Engineer: The target is an HxlR family transcriptional regulator from Mucilaginibacter: MGMINVNGKVQEATCLQERAAMLDTFEALAGKWKLPILRYLSNRPDEQNTFKKIQRELGAISAKVLTQELKDLETNKLITRTVLPTKPVMVAYRVTQHGLTVIPLTDQIVQWGLNHRTELR

The starting binder is a 124-residue nanobody: QVQLVESGGSLVQPGGSLRLSCAASGRTSSILEVGWFRQAPGKEREFVAAIYWAVPIANYADSAKGRFTLSRDNTKNTVYLQMNSLKPDDTAVYYCAARRRPDGSIRSGEGLYWGQGTQVTVSS

Predicted complex (target, then binder):
């Protein structure tokens, strides 16, 4: 049972509150690529992560899908988009502090997926 | 670049308490997790406990559960290991380590940024 703050009091969330929180999570993070993009960027905090670099290094993602995923991540304040002072002008992406709060969740998702893969063998 | 400095190691009697500090400096904004490890003479380095930097989620080795507590102070970029009910078996050099990248492993210690260690001795 998760914990929720109501008017300054921490208490256990109801089953309905937990379901709503899960749906909010999926609204922000669902899809094949959002979590892999966050881990990709978090692995490269000191690099200039341009659109072309991200697409090339992720591999099988189309430009259309990557465009939408980056837009959704930015809308949810999980990444930032920065115009670089270069010629020609380039855009780079970086994980926000809020985006870094997702990494613990991704660690659990990776571990579950690895265990699941073993189970399906 | 991240630098870690451990402090607080000393000689303490069995049953006593000690608080270790791990102060981080440099590019600390990308730290994901900070962990404590220890190495006793003649033994391999072992995981003790770790805490996520951005959220207060901590994990403990079985040897630490119930006796050791991790906490963090984000205003000082510092993680604390409170050690209670110390036993002679807790004697070791304690190392702080930071995971900056998802590809690093807090469990195996691979891909981490390490401090130099602080000596804890539990003896009568």
């Amino acid at each position: 049972m998760g914990m929720i703050n109501v008017n300054g009091k921490v208490q256990e969330a109801t089953c309905l509150q937990e379901r709503a929180a899960m749906l909010d999570t999926f609204e922000a993070l669902a899809g094949k690529w959002k979590l892999p993009i966050l881990r990709y960027l978090s692995n490269r905090p000191d690099e200039q992560n341009t659109f072309k670099k991200i697409q090339r290094e992720l591999g099988a993602i189309s430009a259309k899908v990557l465009t939408q995923e980056l837009k959704d991540l930015e809308t949810n304040k999980l990444i930032t988009r920065t115009v670089l002072p270069t010629k020609p002008v380039m855009v780079a992406y970086r994980v926000t502090q809020h985006g870094l709060t997702v990494i613990p969740l991704t660690d659990q998702i990776v571990q579950w997926g690895l265990n699941h893969r073993t189970e399906l063998r | 670049q991240v630098q870690l400095v451990e402090s607080g190691g000393s000689l303490v009697q069995p049953g006593g308490s000690l608080r270790l500090s791990c102060a981080a400096s440099g590019r600390t904004s990308s730290i994901l997790e900070v962990g404590w490890f220890r190495q006793a003479p003649g033994k391999e380095r072992e995981f003790v406990a770790a805490i996520y930097w951005a959220v207060p989620i901590a994990n403990y080795a079985d040897s630490a559960k119930g006796r050791f507590t991790l906490s963090r102070d984000n205003t000082k970029n510092t993680v604390y290991l409170q050690m209670n009910s110390l036993k002679p078996d807790d004697t070791a050099v304690y190392y702080c380590a930071a995971r900056r990248r998802p590809d690093g492993s807090i469990r195996s210690g691979e891909g981490l940024y390490w401090g130099q260690g602080t000596q804890v001795t539990v003896s009568s």

How does it sit on the target?

Analyst: Every structure and effect here is a computed prediction, with no laboratory measurement behind it. Numbering runs sequentially along each chain, without an antibody scheme.

In CDR1, binder R27 forms a salt bridge with target D46, while S29, S30 and L32 meet target Q97, P45 and I103, respectively. In CDR2, Y52, A54 and V55 cover the helical stretch bearing target T101, P104 and D107. In CDR3, R99 and R100 pair with target D107 and D46, and R101, P102 and D103 gather around target N43. Like charges also meet: binder E33 lies near target D107, and binder R99 near target R39.

Engineer: The first step is S29A/R100K/R101K/D103L. Binder S29 has a backbone hydrogen bond with target Q97, binder R100 pairs with target D46, and the other two hydrogen-bond to target N43. Do these mutations weaken binding?

Analyst: Yes, the predicted loss is large, and the binder has no reliable placement. Leucine cannot reproduce aspartate's side-chain hydrogen bonding, and lysine keeps arginine's charge without its geometry, but no one mutation can be blamed.

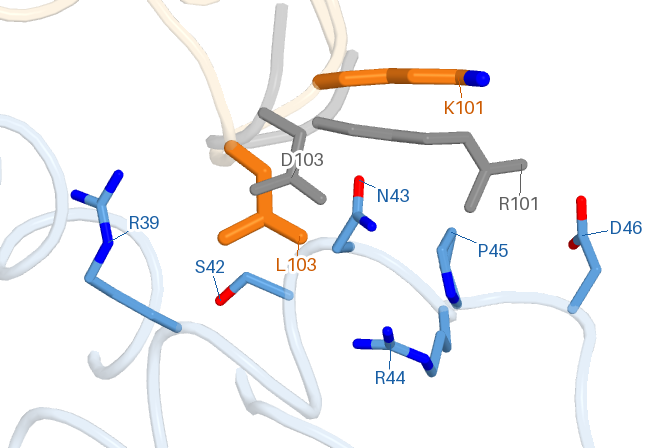
D103L and R101K near target R39, S42, N43 and D46, with old side chains gray, new ones orange and target residues blue. Here and below, any dashes link polar atoms that lie close in one sampled model; the discussion ignores those that don't recur across predictions.

Engineer: Binder L32 rests against target I103. Does L32I weaken or strengthen the association?

Analyst: It weakens it sharply in the prediction, leaving no dependable pose. Isoleucine is similarly hydrophobic but branches nearer the backbone, which may fit poorly with the surrounding loops as they stand.

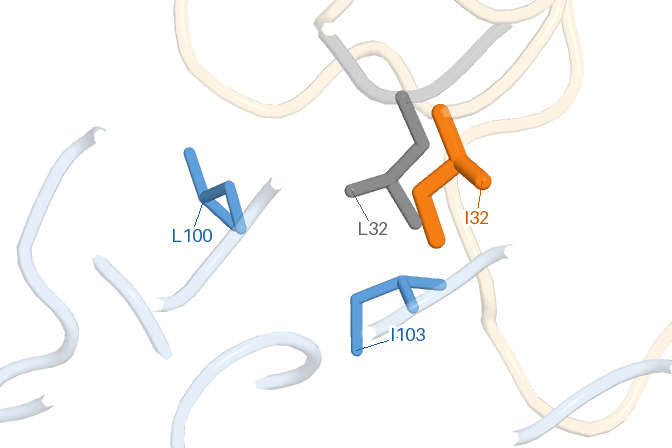
L32I beside target L100 and I103.

Engineer: Binder Y52 touches target P104 and D107, and binder A54 touches target T101. Binder P102 nestles among target R39, S42, N43 and I103, with binder D103 bonded to that asparagine. Should I expect Y52L/A54N/P102L/D103P to boost binding?

Analyst: No, expect a steep decline, with no trustworthy contacts to inspect. Two hydrogen-bonding side chains disappear, and moving the proline may reshape CDR3, though these effects cannot be separated.

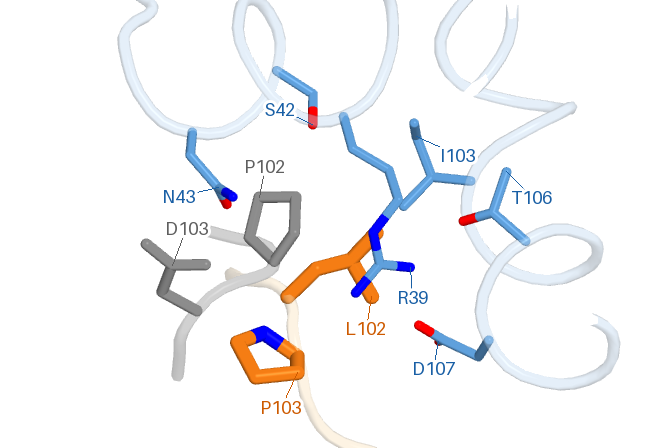
P102L and D103P among target R39, S42, N43 and I103.

Engineer: L32F/A54E/R99G/R101I replaces residues that contact target I103, T101, D107 and N43, respectively. Does this variant bind less well than the baseline?

Analyst: Yes, it is predicted to bind far less well, and its position is uncertain. Glycine cannot keep the salt bridge to target D107, and phenylalanine may crowd target I103. Any of the four could contribute.

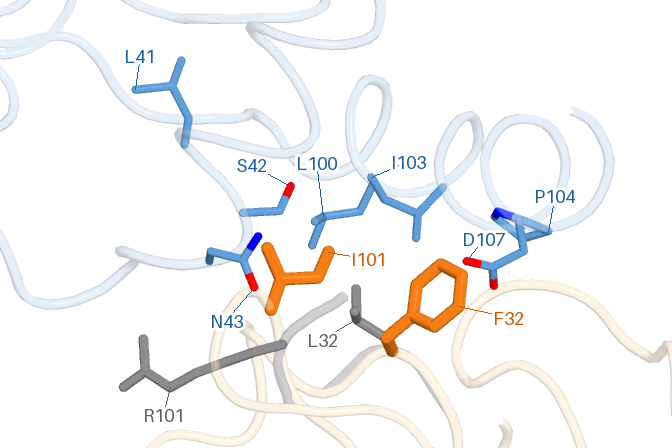
L32F and R101I, laid onto the earlier design's pose, near target S42, N43, L100 and I103.

Engineer: S29N/S30T/A54P/R100Y changes the residues meeting target Q97, P45, T101 and D46. Is its effect on affinity enhancing, neutral or detrimental?

Analyst: Strongly detrimental, as modelled, and no convincing complex emerges. Tyrosine lacks the charge to pair with target D46, and proline may strain CDR2, but neither is tested alone.

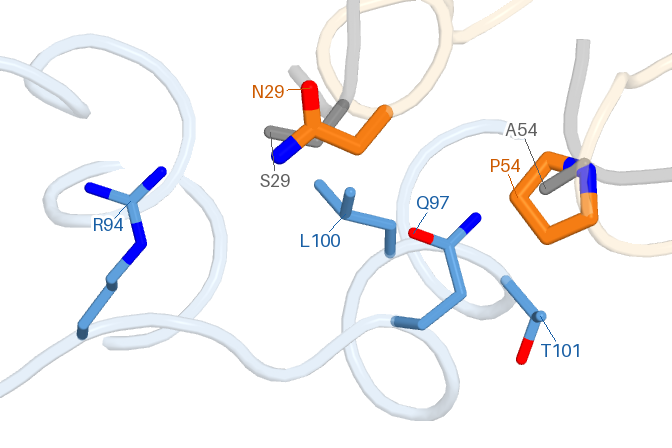
A54P and S29N near target R94, Q97, L100 and T101.

Engineer: Binder Y52 lies against target P104 and hydrogen-bonds to target D107. Is binding preserved in Y52H?

Analyst: No, predicted binding is greatly reduced, and the pose is unresolved. Tyrosine offers a broad ring to the proline and a hydroxyl to the aspartate. Histidine is probably too short to do both jobs.

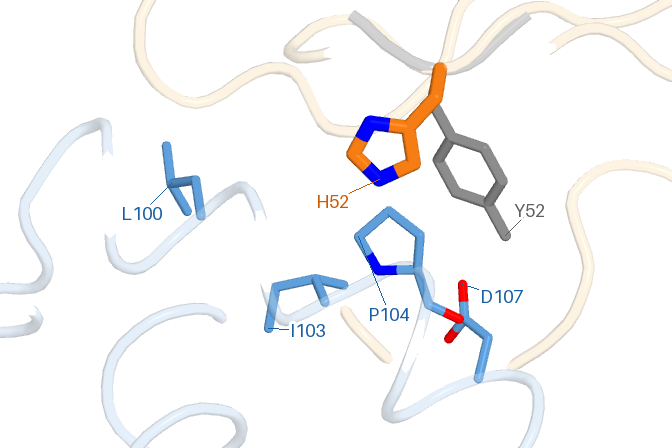
Y52H, laid onto the earlier design's pose, beside target P104 and D107.

Engineer: The baseline is still the starting design, where binder A54 touches only target T101. Does A54L weaken binding?

Analyst: No, it strengthens predicted binding. Binder L54 keeps the contact with target T101 and also reaches target L100. The longer side chain likely buries hydrophobic surface that a methyl group leaves exposed. A54L joins the baseline.

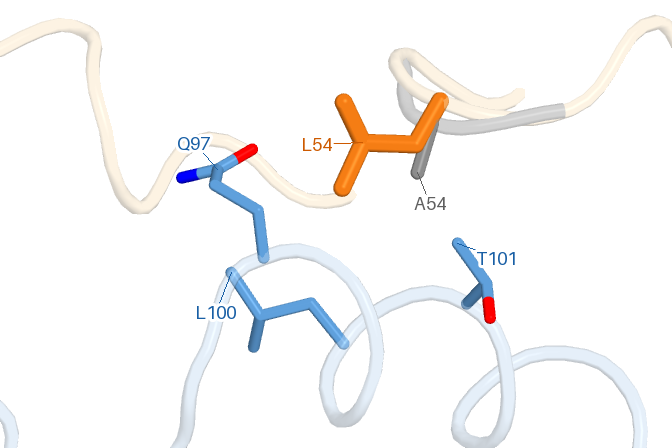
A54L beside target Q97, L100 and T101.

Engineer: Binder R99 forms a salt bridge with target D107 but sits near the positive target R39. Does R99S weaken or strengthen the association?

Analyst: It weakens the modelled association greatly, with no reliable docking. Serine removes both the attraction and the possible repulsion, so the salt bridge seems to matter more.

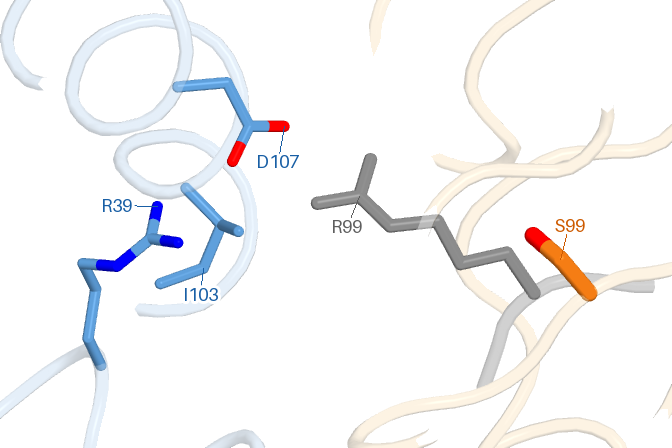
R99S near target R39, I103 and D107.

Engineer: In this baseline, binder R101 simply leans on target N43. Should I expect R101P to boost binding?

Analyst: No, expect a large drop and an uncertain pose. That modest contact hardly explains it. Proline removes a backbone NH and restricts the chain, so it may disturb the neighbouring CDR3 contacts.

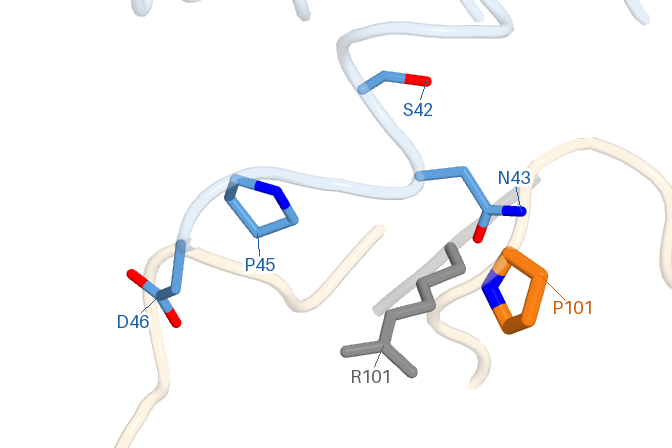
R101P near target S42, N43, P45 and D46.

Engineer: Binder D103 sits against target N43, making both backbone and side-chain hydrogen bonds. Does D103H bind less well than the baseline?

Analyst: Yes, far less well in the prediction, which settles on no clear arrangement. Histidine can hydrogen-bond, but its ring may be too bulky for this close approach.

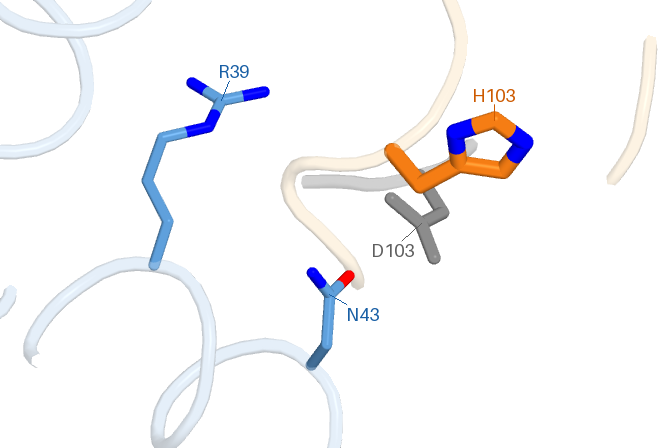
D103H beside target R39 and N43.

Engineer: Back to binder R99, between target D107 and R39. How would you classify the effect of R99Q on affinity?

Analyst: Detrimental, by a wide computed margin, and again without a dependable pose. Glutamine retains polarity and much of the length, yet fails as serine does. That points to arginine's charge, and perhaps its full reach, as what target D107 needs.

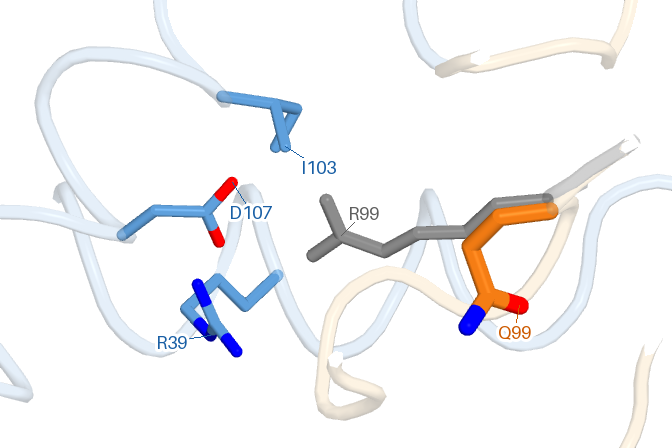
R99Q, laid onto the earlier design's pose, near target R39, I103 and D107.

Engineer: Binder S29 makes its backbone hydrogen bond with target Q97. Is binding preserved in S29D?

Analyst: Preserved and improved, the prediction says. Binder D29 keeps that bond and adds a salt bridge with R94 on a target strand. Binder R27 now also lies near that target arginine, but the new attraction apparently outweighs any repulsion. The baseline becomes S29D/A54L.

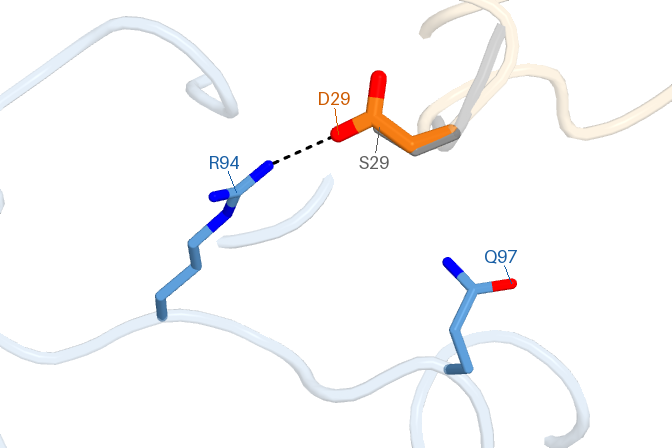
S29D beside target R94 and Q97.

Engineer: So binder R27 pairs with target D46 while sitting close to target R94. Does R27K weaken binding?

Analyst: No, predicted binding looks about the same. Lysine keeps the salt bridge and no longer approaches target R94, which suggests that this like-charge pairing costs little. The baseline keeps R27.

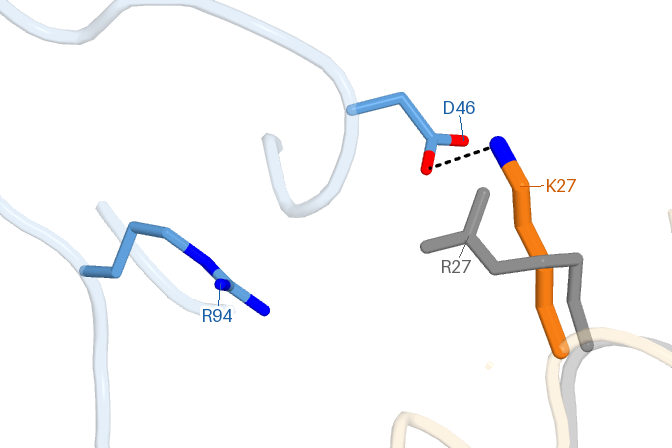
R27K near target D46 and R94.

Engineer: Binder P102 fits among target R39, S42, N43 and I103. Does P102R weaken or strengthen the association?

Analyst: It weakens it severely, as computed, and no credible placement remains. Arginine probably overfills this space, and it would bring another positive charge toward target R39.

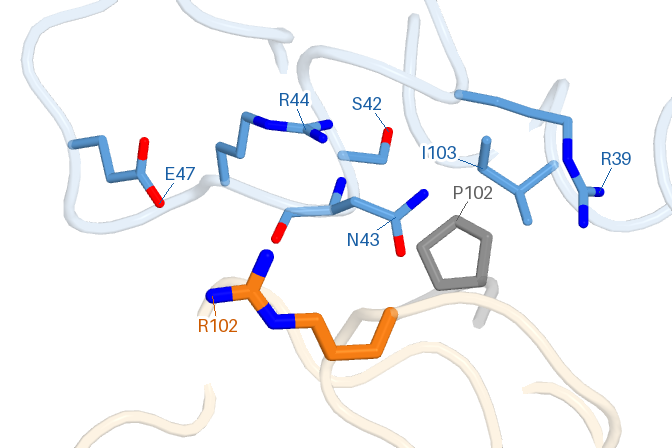
P102R, laid onto the earlier design's pose, among target R39, S42, N43 and I103.

Engineer: Binder D29 pairs with target R94, binder L54 covers target L100 and T101, and binder S105 and S108 make no lasting contact. Should I expect D29S/L54A/S105N/S108G to boost binding?

Analyst: No, expect a decline. The binder still docks and meets target Q97 and T101, but loses the salt bridge to target R94 and the packing against target L100. Binder R27 is no longer close to target R94, and binder N105 and G108 gain no stable contacts. Undoing the two earlier gains is the likely cause, though the CDR3 mutations may contribute.

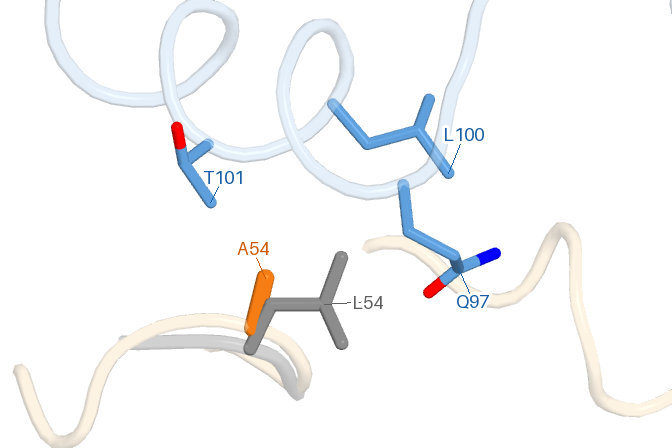
L54A beside target Q97, L100 and T101.

Engineer: Binder L32 now touches target L100 and I103. Binder P102 and D103 still sit around target N43, and binder G104 has no persistent partner. Does L32I/P102A/D103S/G104D bind less well than the baseline?

Analyst: No, it is predicted to bind better, and all four mutations are carried forward. Binder A102 rests against target R39 and S42 and gains a backbone hydrogen bond with that arginine. Binder S103 keeps both hydrogen bonds to target N43. Binder I32 touches only target I103, and binder D104 makes no regular contact.

Smaller residues may let CDR3 settle against the target helix, but no mutation earns the credit individually. L32I alone is very damaging in the starting design, so its effect appears to depend on the surrounding sequence.

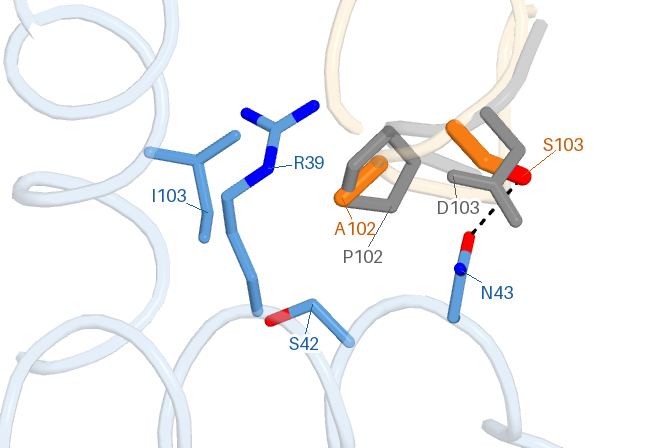
P102A and D103S among target R39, S42, N43 and I103.

Engineer: Binder I32 meets target I103, binder Y52 meets target P104 and D107, binder L54 now spans target Q97, L100 and T101, and binder A102 meets target R39 and S42. Is I32P/Y52N/L54M/A102L enhancing, neutral or detrimental?

Analyst: Detrimental, with a large predicted loss and no well-defined complex. Replacing the tyrosine and enlarging binder position 102 both echo earlier losses, and proline may distort CDR1. Their separate shares are unknown.

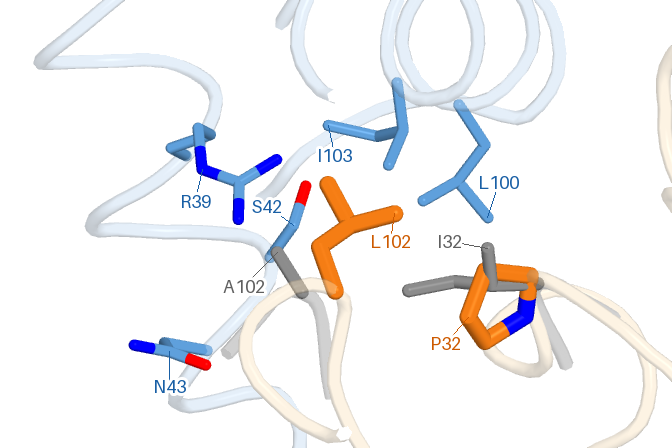
A102L and I32P, laid onto the earlier design's pose, near target R39, S42, N43, L100 and I103.

Engineer: Which design comes out best overall?

Analyst: S29D/L32I/A54L/P102A/D103S/G104D, which has a confidently modelled interface and is predicted to bind far better than the start: QVQLVESGGSLVQPGGSLRLSCAASGRTDSIIEVGWFRQAPGKEREFVAAIYWLVPIANYADSAKGRFTLSRDNTKNTVYLQMNSLKPDDTAVYYCAARRRASDSIRSGEGLYWGQGTQVTVSS

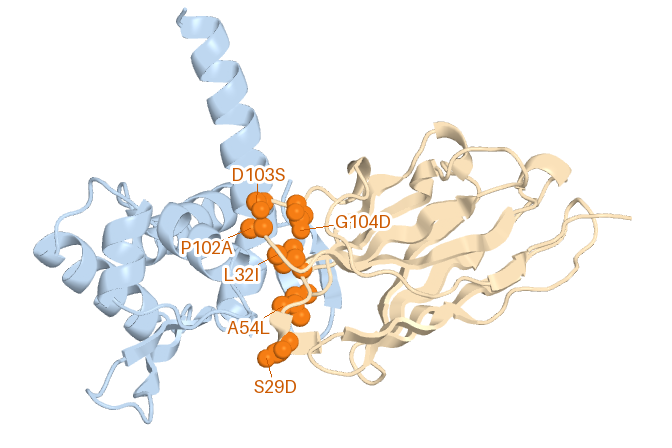
The final complex, with the target pale blue, the binder pale orange and side chains that differ from the start as orange spheres.

Engineer: What does this target want from a binder?

Analyst: Along the target helix from Q97 to D107, the predictions favor tyrosine at binder position 52 and arginine at 99, both engaging target D107, plus leucine at binder 54 to reach target L100. They favor aspartate at binder 29, opposite target R94. Binder R100 maintains the salt bridge to target D46, though it is never changed alone, and binder 27 accepts lysine or arginine.

Near target R39, S42 and N43, they favor compact residues: alanine or proline at binder 102, and a short hydrogen-bonding serine or aspartate at 103. Binder 32 suits an aliphatic side chain against target I103, with the choice depending on context. They argue against bulky residues at binder 102 or 103, proline at 101, a shorter side chain at 52, and giving up the salt bridge at 99 to relieve a nearby like charge.